# Design review: a minibinder against a Paraburkholderia PhoU domain-containing protein

Target sequence: MLLRMLHGSVTGSFHRAQALLVSGRPQTAAQLIADKQALRRLERSARERHLERLRDGQPDSMASSSLHLDVLRDLLRIQSHICALAYPLLERDKADEAAAQA

Starting binder, 72 residues: SILDNIGLDDATKRSIQARARPLIKDLRRAVRHVKAYIKFTKNDPAGDKPLLRLLQASDFNMTEFIKFLQGV

Predicted structure:
């Protein structure tokens, strides 16, 4: 489950960030922001399930859940920083479009 | 080079570097946590080694990107 939740979203985000830094395409930046919101919802859902397992007294799950919740939190921070890489390129592209229209 | 193709000025390069440093820090923390998770679960029953490899490759690529921005 941890791999499936993370692999689809995070793999796409890392590849899009690398492509953004190489190509400078602003459309990739918008997709990165959407990926961040999706991962935020996954982290919230995983945290809620973790608290439910603790209430139900599933000790084998508790140690495993704590570690994968730490990974989810790290990935949320990573996606936030990936999104932050997009802002200088988005502002440059908007300036270029405005100059061309003027 | 790749950066020559996208024509970044020095201010934009510095902004990207400043934003990439926390990313590298978080990548390294995630590598540590995923390694611990795989070791804890023994034999990687959830199949998290591909995620570990992705995080390690991303650290290397971002680190090389920052070196490239600094003055190749």
């Amino acid at each position: 489950m941890l791999l499936r939740m993370l692999h689809g979203s995070v793999t796409g985000s890392f590849h899009r960030a690398q492509a953004l830094l190489v190509s400078g395409r602003p459309q990739t930046a918008a997709q990165l922001i959407a990926d961040k919101q999706a991962l935020r919802r996954l982290e919230r859902s995983a945290r809620e399930r973790h608290l439910e397992r603790l209430r139900d007294g599933q000790p084998d799950s508790m140690a495993s859940s704590s570690l994968h919740l730490d990974v989810l939190r790290d990935l949320l921070r990573i996606q936030s920083h990936i999104c932050a890489l997009a802002y200088p390129l988005l502002e440059r592209d908007k300036a270029d479009e405005a100059a061309a229209q003027a | 080079s790749i950066l020559d193709n996208i024509g970044l000025d020095d201010a934009t390069k510095r902004s990207i570097q400043a934003r990439a440093r926390p990313l590298i820090k978080d990548l390294r923390r995630a590598v540590r946590h995923v390694k611990a998770y795989i070791k804890f679960t023994k034999n990687d029953p959830a199949g998290d080694k591909p995620l570990l490899r992705l995080l390690q490759a991303s650290d290397f690529n971002m680190t090389e990107f920052i070196k490239f921005l600094q003055g190749v």

The site was a largely helical surface of the target. The binder's second helix ran from target Pro88, past His81 and Asp74, to Leu67. Its first helix met target Val22 and Ser23, and its third lay across target Phe14 and Leu21. All structures and binding effects here were computed rather than measured, and may be mistaken.

Each round was compared with the reference, meaning the best design up to that point. Edits always refer to binder positions.

## The loop and the middle of the second helix

Round 1 tried L8F, and the predicted interface was about as good as that of the reference. In the binder's loop, Leu8 had only grazed target Leu89 and Arg92, whereas the larger phenylalanine rested against both. Binder Leu27 meanwhile lost target Phe14, which may have offset the gain. The edit was not kept.

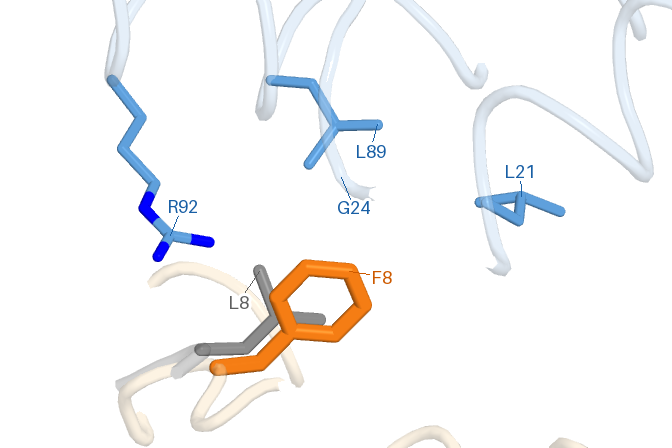
L8F near target Leu89 and Arg92, with the old side chain gray, the new one orange and target residues blue. These views use one predicted model apiece and draw its polar contacts as dashes; some don't hold up in repeat predictions, and the text doesn't count them.

In round 2, L23V and L27P made predicted binding far weaker and were discarded. Binder Leu23 had nestled against target Ile78, His81 and Ile82, and binder Leu27 against target Phe14 and Ile78. The variant could not be placed reliably. Valine has less reach and proline disrupts helical hydrogen bonding, so either could have undermined this hydrophobic patch.

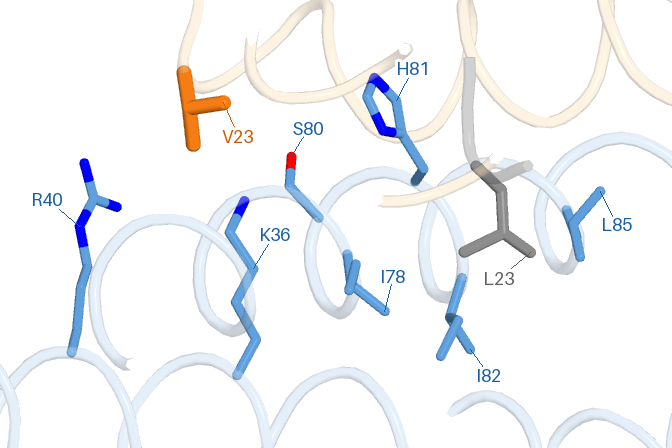
L23V, laid onto the earlier design's pose, near target Ile78, His81 and Ile82.

With L8N in round 3, the binder was expected to grip the target about as well as before. Asparagine found no lasting partner, although binder Asp9 reached target Arg92 and binder Ile2 reached target Gly24 and Leu89. Position 8 thus seemed to tolerate both aromatic and polar side chains. Leucine stayed.

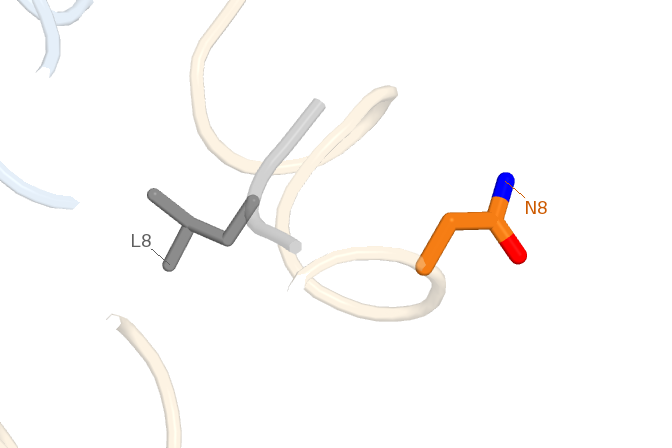
L8N, with the old binder laid onto the new pose and no target residue near enough to draw.

## The second helix along target His81 and Pro88

Round 4 modified the binder through I16S, and its predicted affinity fell. Binder Ile16 had lightly touched target Leu21, Leu85 and Pro88; serine held no steady contact. A small polar group probably suited these nonpolar surroundings poorly. The backbone hydrogen bond from binder Ala30 to target Asp74 also disappeared, and the edit was dropped.

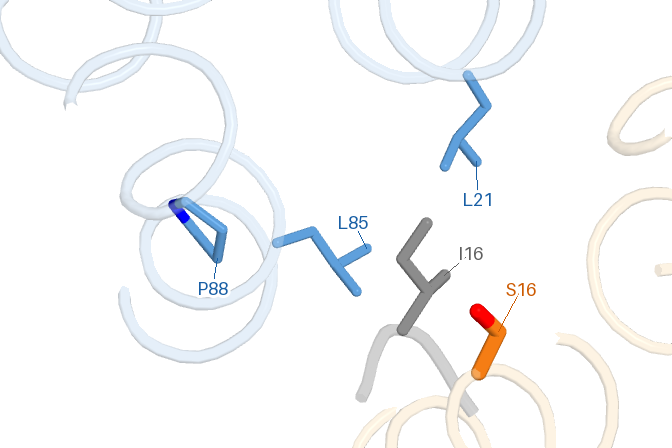
I16S among target Leu21, Leu85 and Pro88.

Judged against the reference, R19E and D26P in round 5 diminished predicted binding. Binder Glu19 retained arginine's contacts with target Ala84 and Leu85 but missed Pro88. Binder Pro26 gave up aspartate's hydrogen bond to target His81 and its packing against Arg77 and Ile78. The pose shifted, perhaps because proline distorted the helix, though the charge reversal could also have contributed. Neither edit was kept.

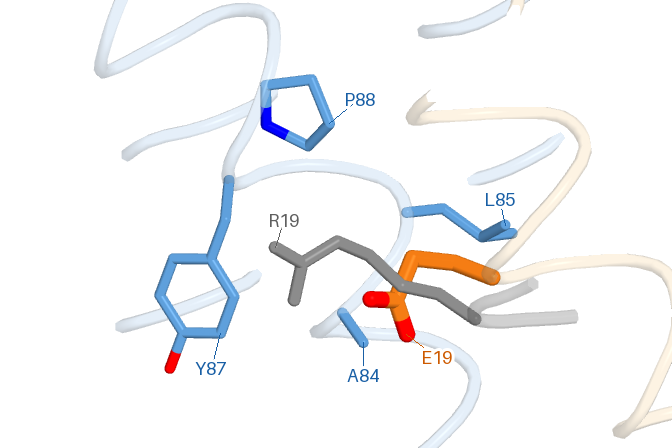
R19E beside target Ala84, Leu85, Tyr87 and Pro88.

Round 6 brought I6A and S15G: a predicted improvement on the reference. Alanine lost the first-helix contact with target Ser23, and glycine only skimmed target Pro88, where serine had packed. Binder Thr12 now settled against that proline. Removing bulk may have allowed a better fit, but the contacts did not clearly explain the gain. Both edits entered the reference.

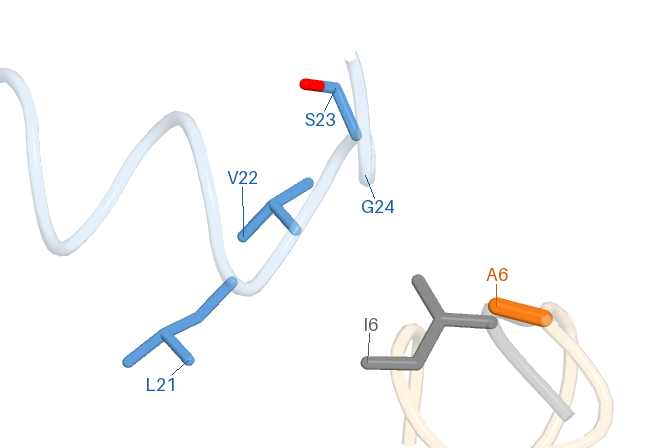
I6A near target Leu21, Val22, Ser23 and Gly24.

Round 7 paired I16Y with A36H, and the modelled interface was likely worse than that of the reference. Binder Tyr16 kept target Leu21 but exchanged Pro88 for Leu85 and Leu89, while binder His36 met target Leu67 as alanine had. Binder Thr12 and Arg19 also lost target Pro88, suggesting that the tyrosine crowded this region, although its effect was not isolated. The pair was set aside.

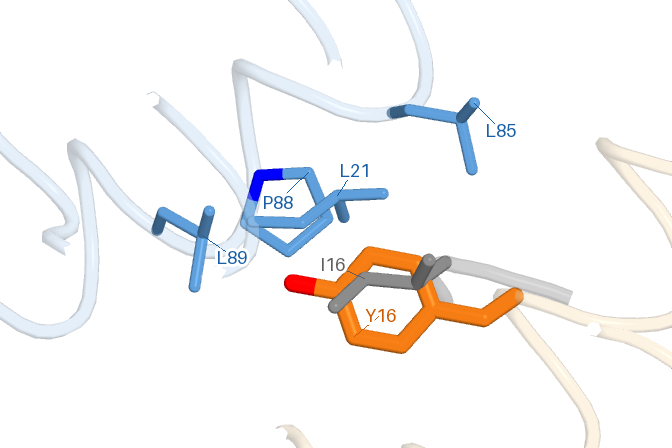
I16Y among target Leu21, Leu85, Pro88 and Leu89.

In round 8, P22D weakened predicted binding and was not retained. The ring of binder Pro22 had leaned on target His81, whereas aspartate made no stable contact. Binder Arg19 also lost its hydrogen bond to the backbone of target Ala84. The proline may have shaped the helix in a way that positioned its neighbours.

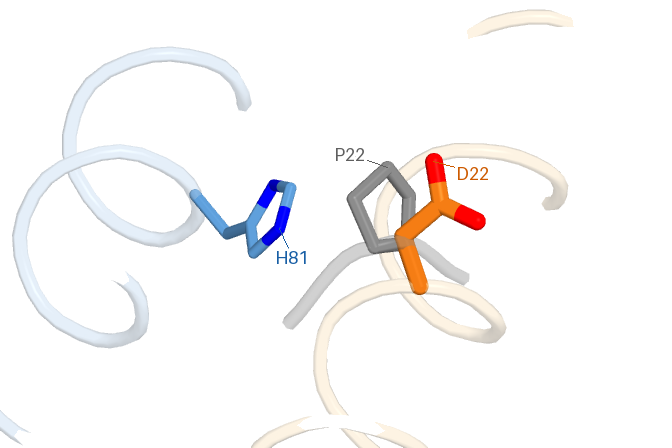
P22D beside target His81.

With L27A and R29A in round 9, the binder's modelled grip stayed about the same. The alanines only brushed target Ile78 and Asp74, respectively, where the longer side chains had packed, and the pose moved. Removing binder Arg29 may have relieved repulsion from target Arg77, balancing the lost packing. The reference was unchanged.

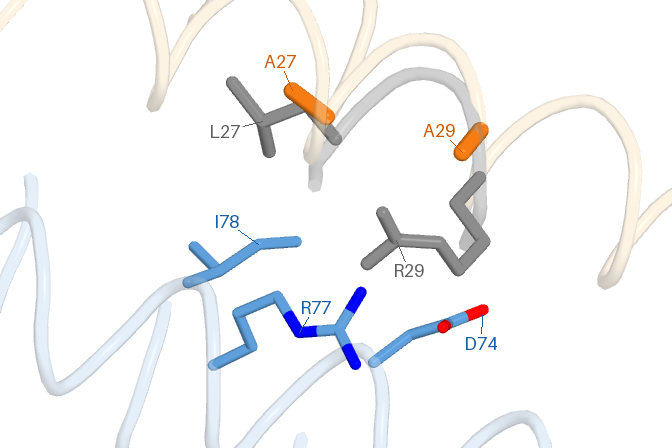
R29A and L27A near target Asp74, Arg77 and Ile78.

## The first helix and the start of the second

Round 10 introduced A6I and Q17R, and predicted affinity rose. The restored binder Ile6 again touched target Ser23, while binder Arg17, like glutamine before it, had no steady target partner. Farther away, binder Tyr37 gained a hydrogen bond to target His68. Both removing and restoring Ile6 had now accompanied gains, so its own contribution remained uncertain. Both edits were carried forward.

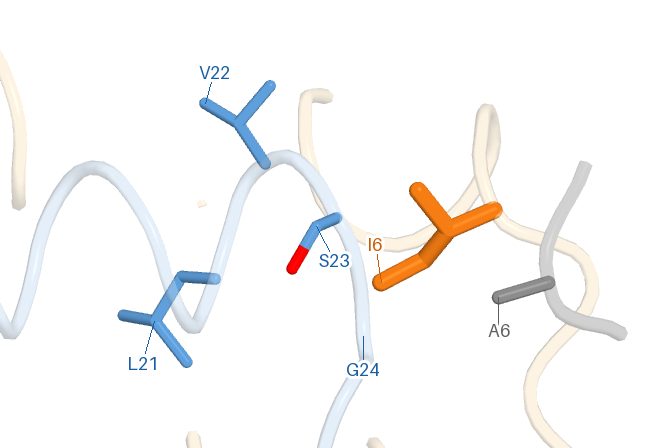
A6I near target Leu21, Val22, Ser23 and Gly24.

Against this reference, I2N and G15E in round 11 conferred no appreciable change in predicted binding. Binder Asn2 traded isoleucine's packing against target Val22 for a glancing contact with Leu21, while binder Glu15 met target Pro88 more fully than glycine had. The effects may have cancelled, or both may have been small. Neither edit was adopted.

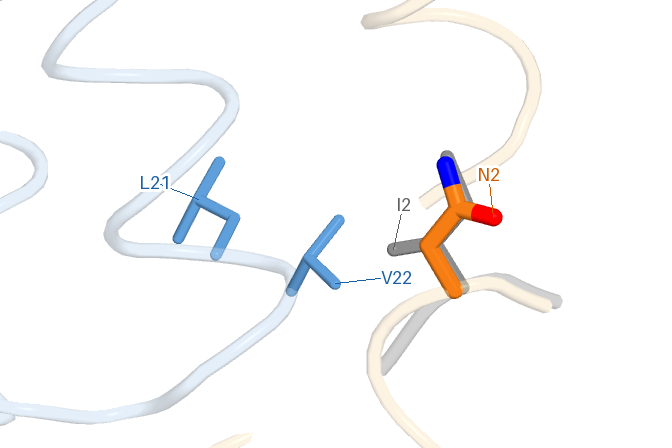
I2N beside target Leu21 and Val22.

## The third helix and the flanks of the site

Round 12 tested N61T and F68H: a predicted regression from the reference. In the third helix, binder Asn61 had hydrogen-bonded to target Thr11 and rested on Phe14; threonine merely grazed target Gln18. Binder Phe68 had covered target Gln18 and Leu21, and the more polar histidine held neither. Binder Phe65 lost contacts too, suggesting that this stretch had loosened. Both edits were dropped.

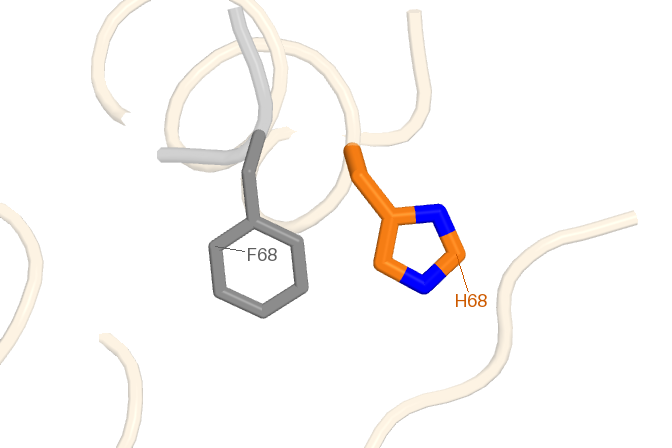
F68H, with the old binder laid onto the new pose and no target residue within drawing range.

For T12L and F40L in round 13, the computed interface was likely poorer than that of the reference. Binder Leu12 added target Leu89 and Arg92 to threonine's contact with Pro88. At the other end of the second helix, binder Leu40 kept phenylalanine's partners, target Ala63, Ser64 and Leu67. However, binder Leu3, Leu8 and Leu23 each lost hydrophobic packing, so the local gain may have come at their expense. The pair was not kept.

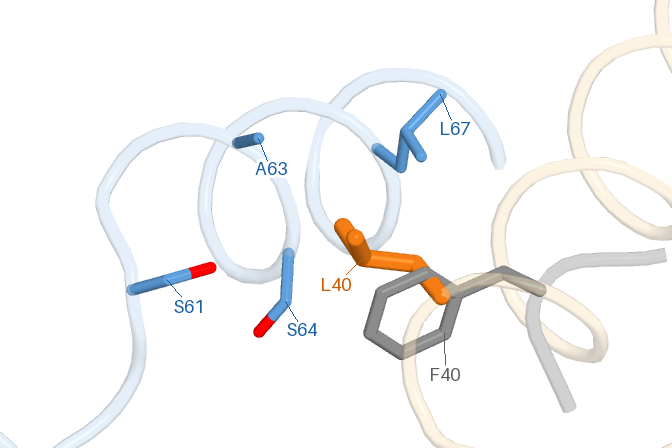
F40L near target Ser61, Ala63, Ser64 and Leu67.

In round 14, S58M made predicted binding stronger. On the third helix, binder Ser58 had scarcely reached target His7, whereas methionine lay against target Leu3, His7, Val71 and Leu75. Its long, flexible side chain probably filled a mostly hydrophobic recess between target helices. Binder Asn61 also switched its hydrogen bond from target Thr11 to His7. The edit joined the reference.

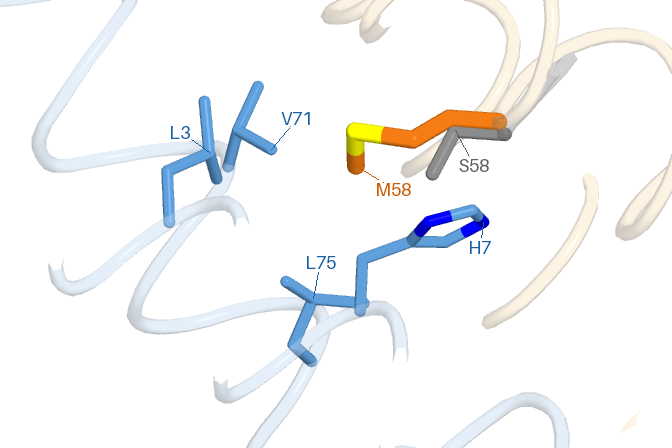
S58M among target Leu3, His7, Val71 and Leu75.

With D26L and M58R in round 15, the binder was predicted to hold the target less well. Binder Leu26 lay against target Arg77, Ile78 and His81 but could not supply aspartate's hydrogen bond. Binder Arg58 lost all of methionine's contacts, plausibly because burying a charge there was costly. A new salt bridge between binder Asp48 and target Arg4 apparently did not compensate, and both edits were discarded.

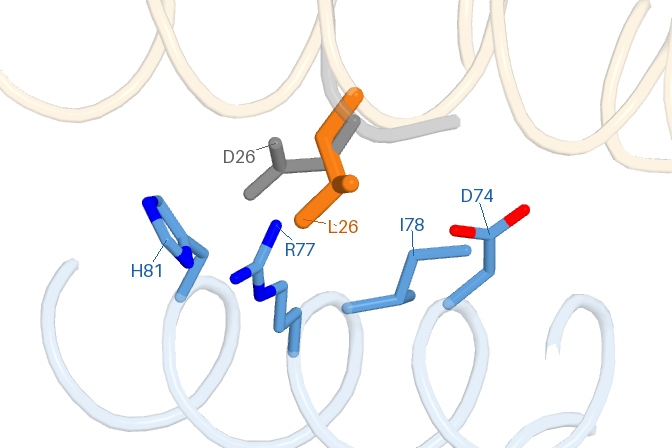
D26L near target Asp74, Arg77, Ile78 and His81.

Round 16 altered the binder through L8F and F68H, and its predicted affinity held roughly steady. Binder Phe8 added target Leu21 and Gly24 to leucine's contact with Leu89. Binder His68 touched target Phe14 in place of Gln18, Leu21 and Val22. The larger loop residue may have covered some of the vacated surface. The reference stood.

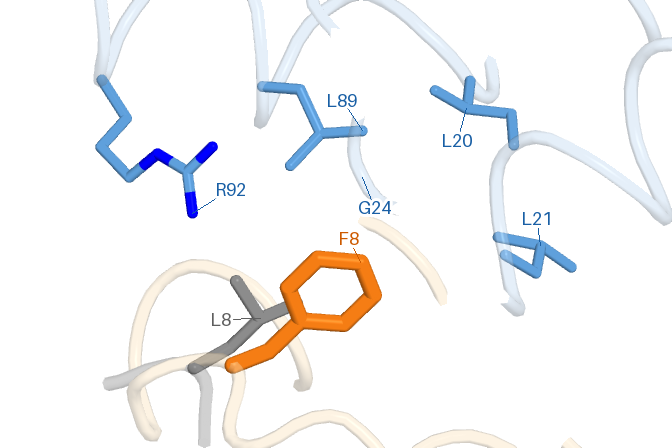
L8F among target Leu21, Gly24, Leu89 and Arg92.

## The whole interface

The best design came from round 14. It differed from the start by S15G, Q17R and S58M, and was predicted to bind far better, with a confidently modelled interface.

Final binder: SILDNIGLDDATKRGIRARARPLIKDLRRAVRHVKAYIKFTKNDPAGDKPLLRLLQAMDFNMTEFIKFLQGV

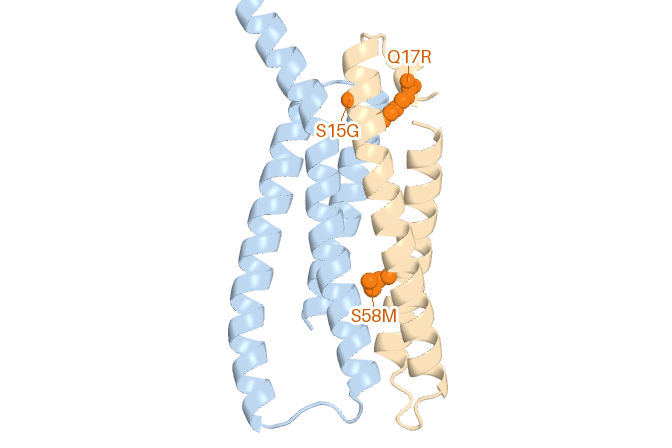
The final complex, with the target pale blue, the binder pale orange and side chains that differ from the start as orange spheres.

The predictions favored a long nonpolar side chain at binder position 58, reaching target Leu3, His7, Val71 and Leu75; this was the only gain traced to a single edit. Single edits also supported a hydrophobic isoleucine over serine at binder position 16, and proline over aspartate at 22.

Paired edits gave less direct support for keeping binder Leu23 against target Ile78 and Ile82, and binder Arg19 and Asp26 as hydrogen-bonding partners for target Ala84 and His81. The same caution applied to the binder's polar Asn61 and aromatic Phe40 and Phe68. Binder position 8 appeared permissive. The predictions argued against new prolines in the middle of the second helix and against a charge at position 58, although each was tested only alongside another edit.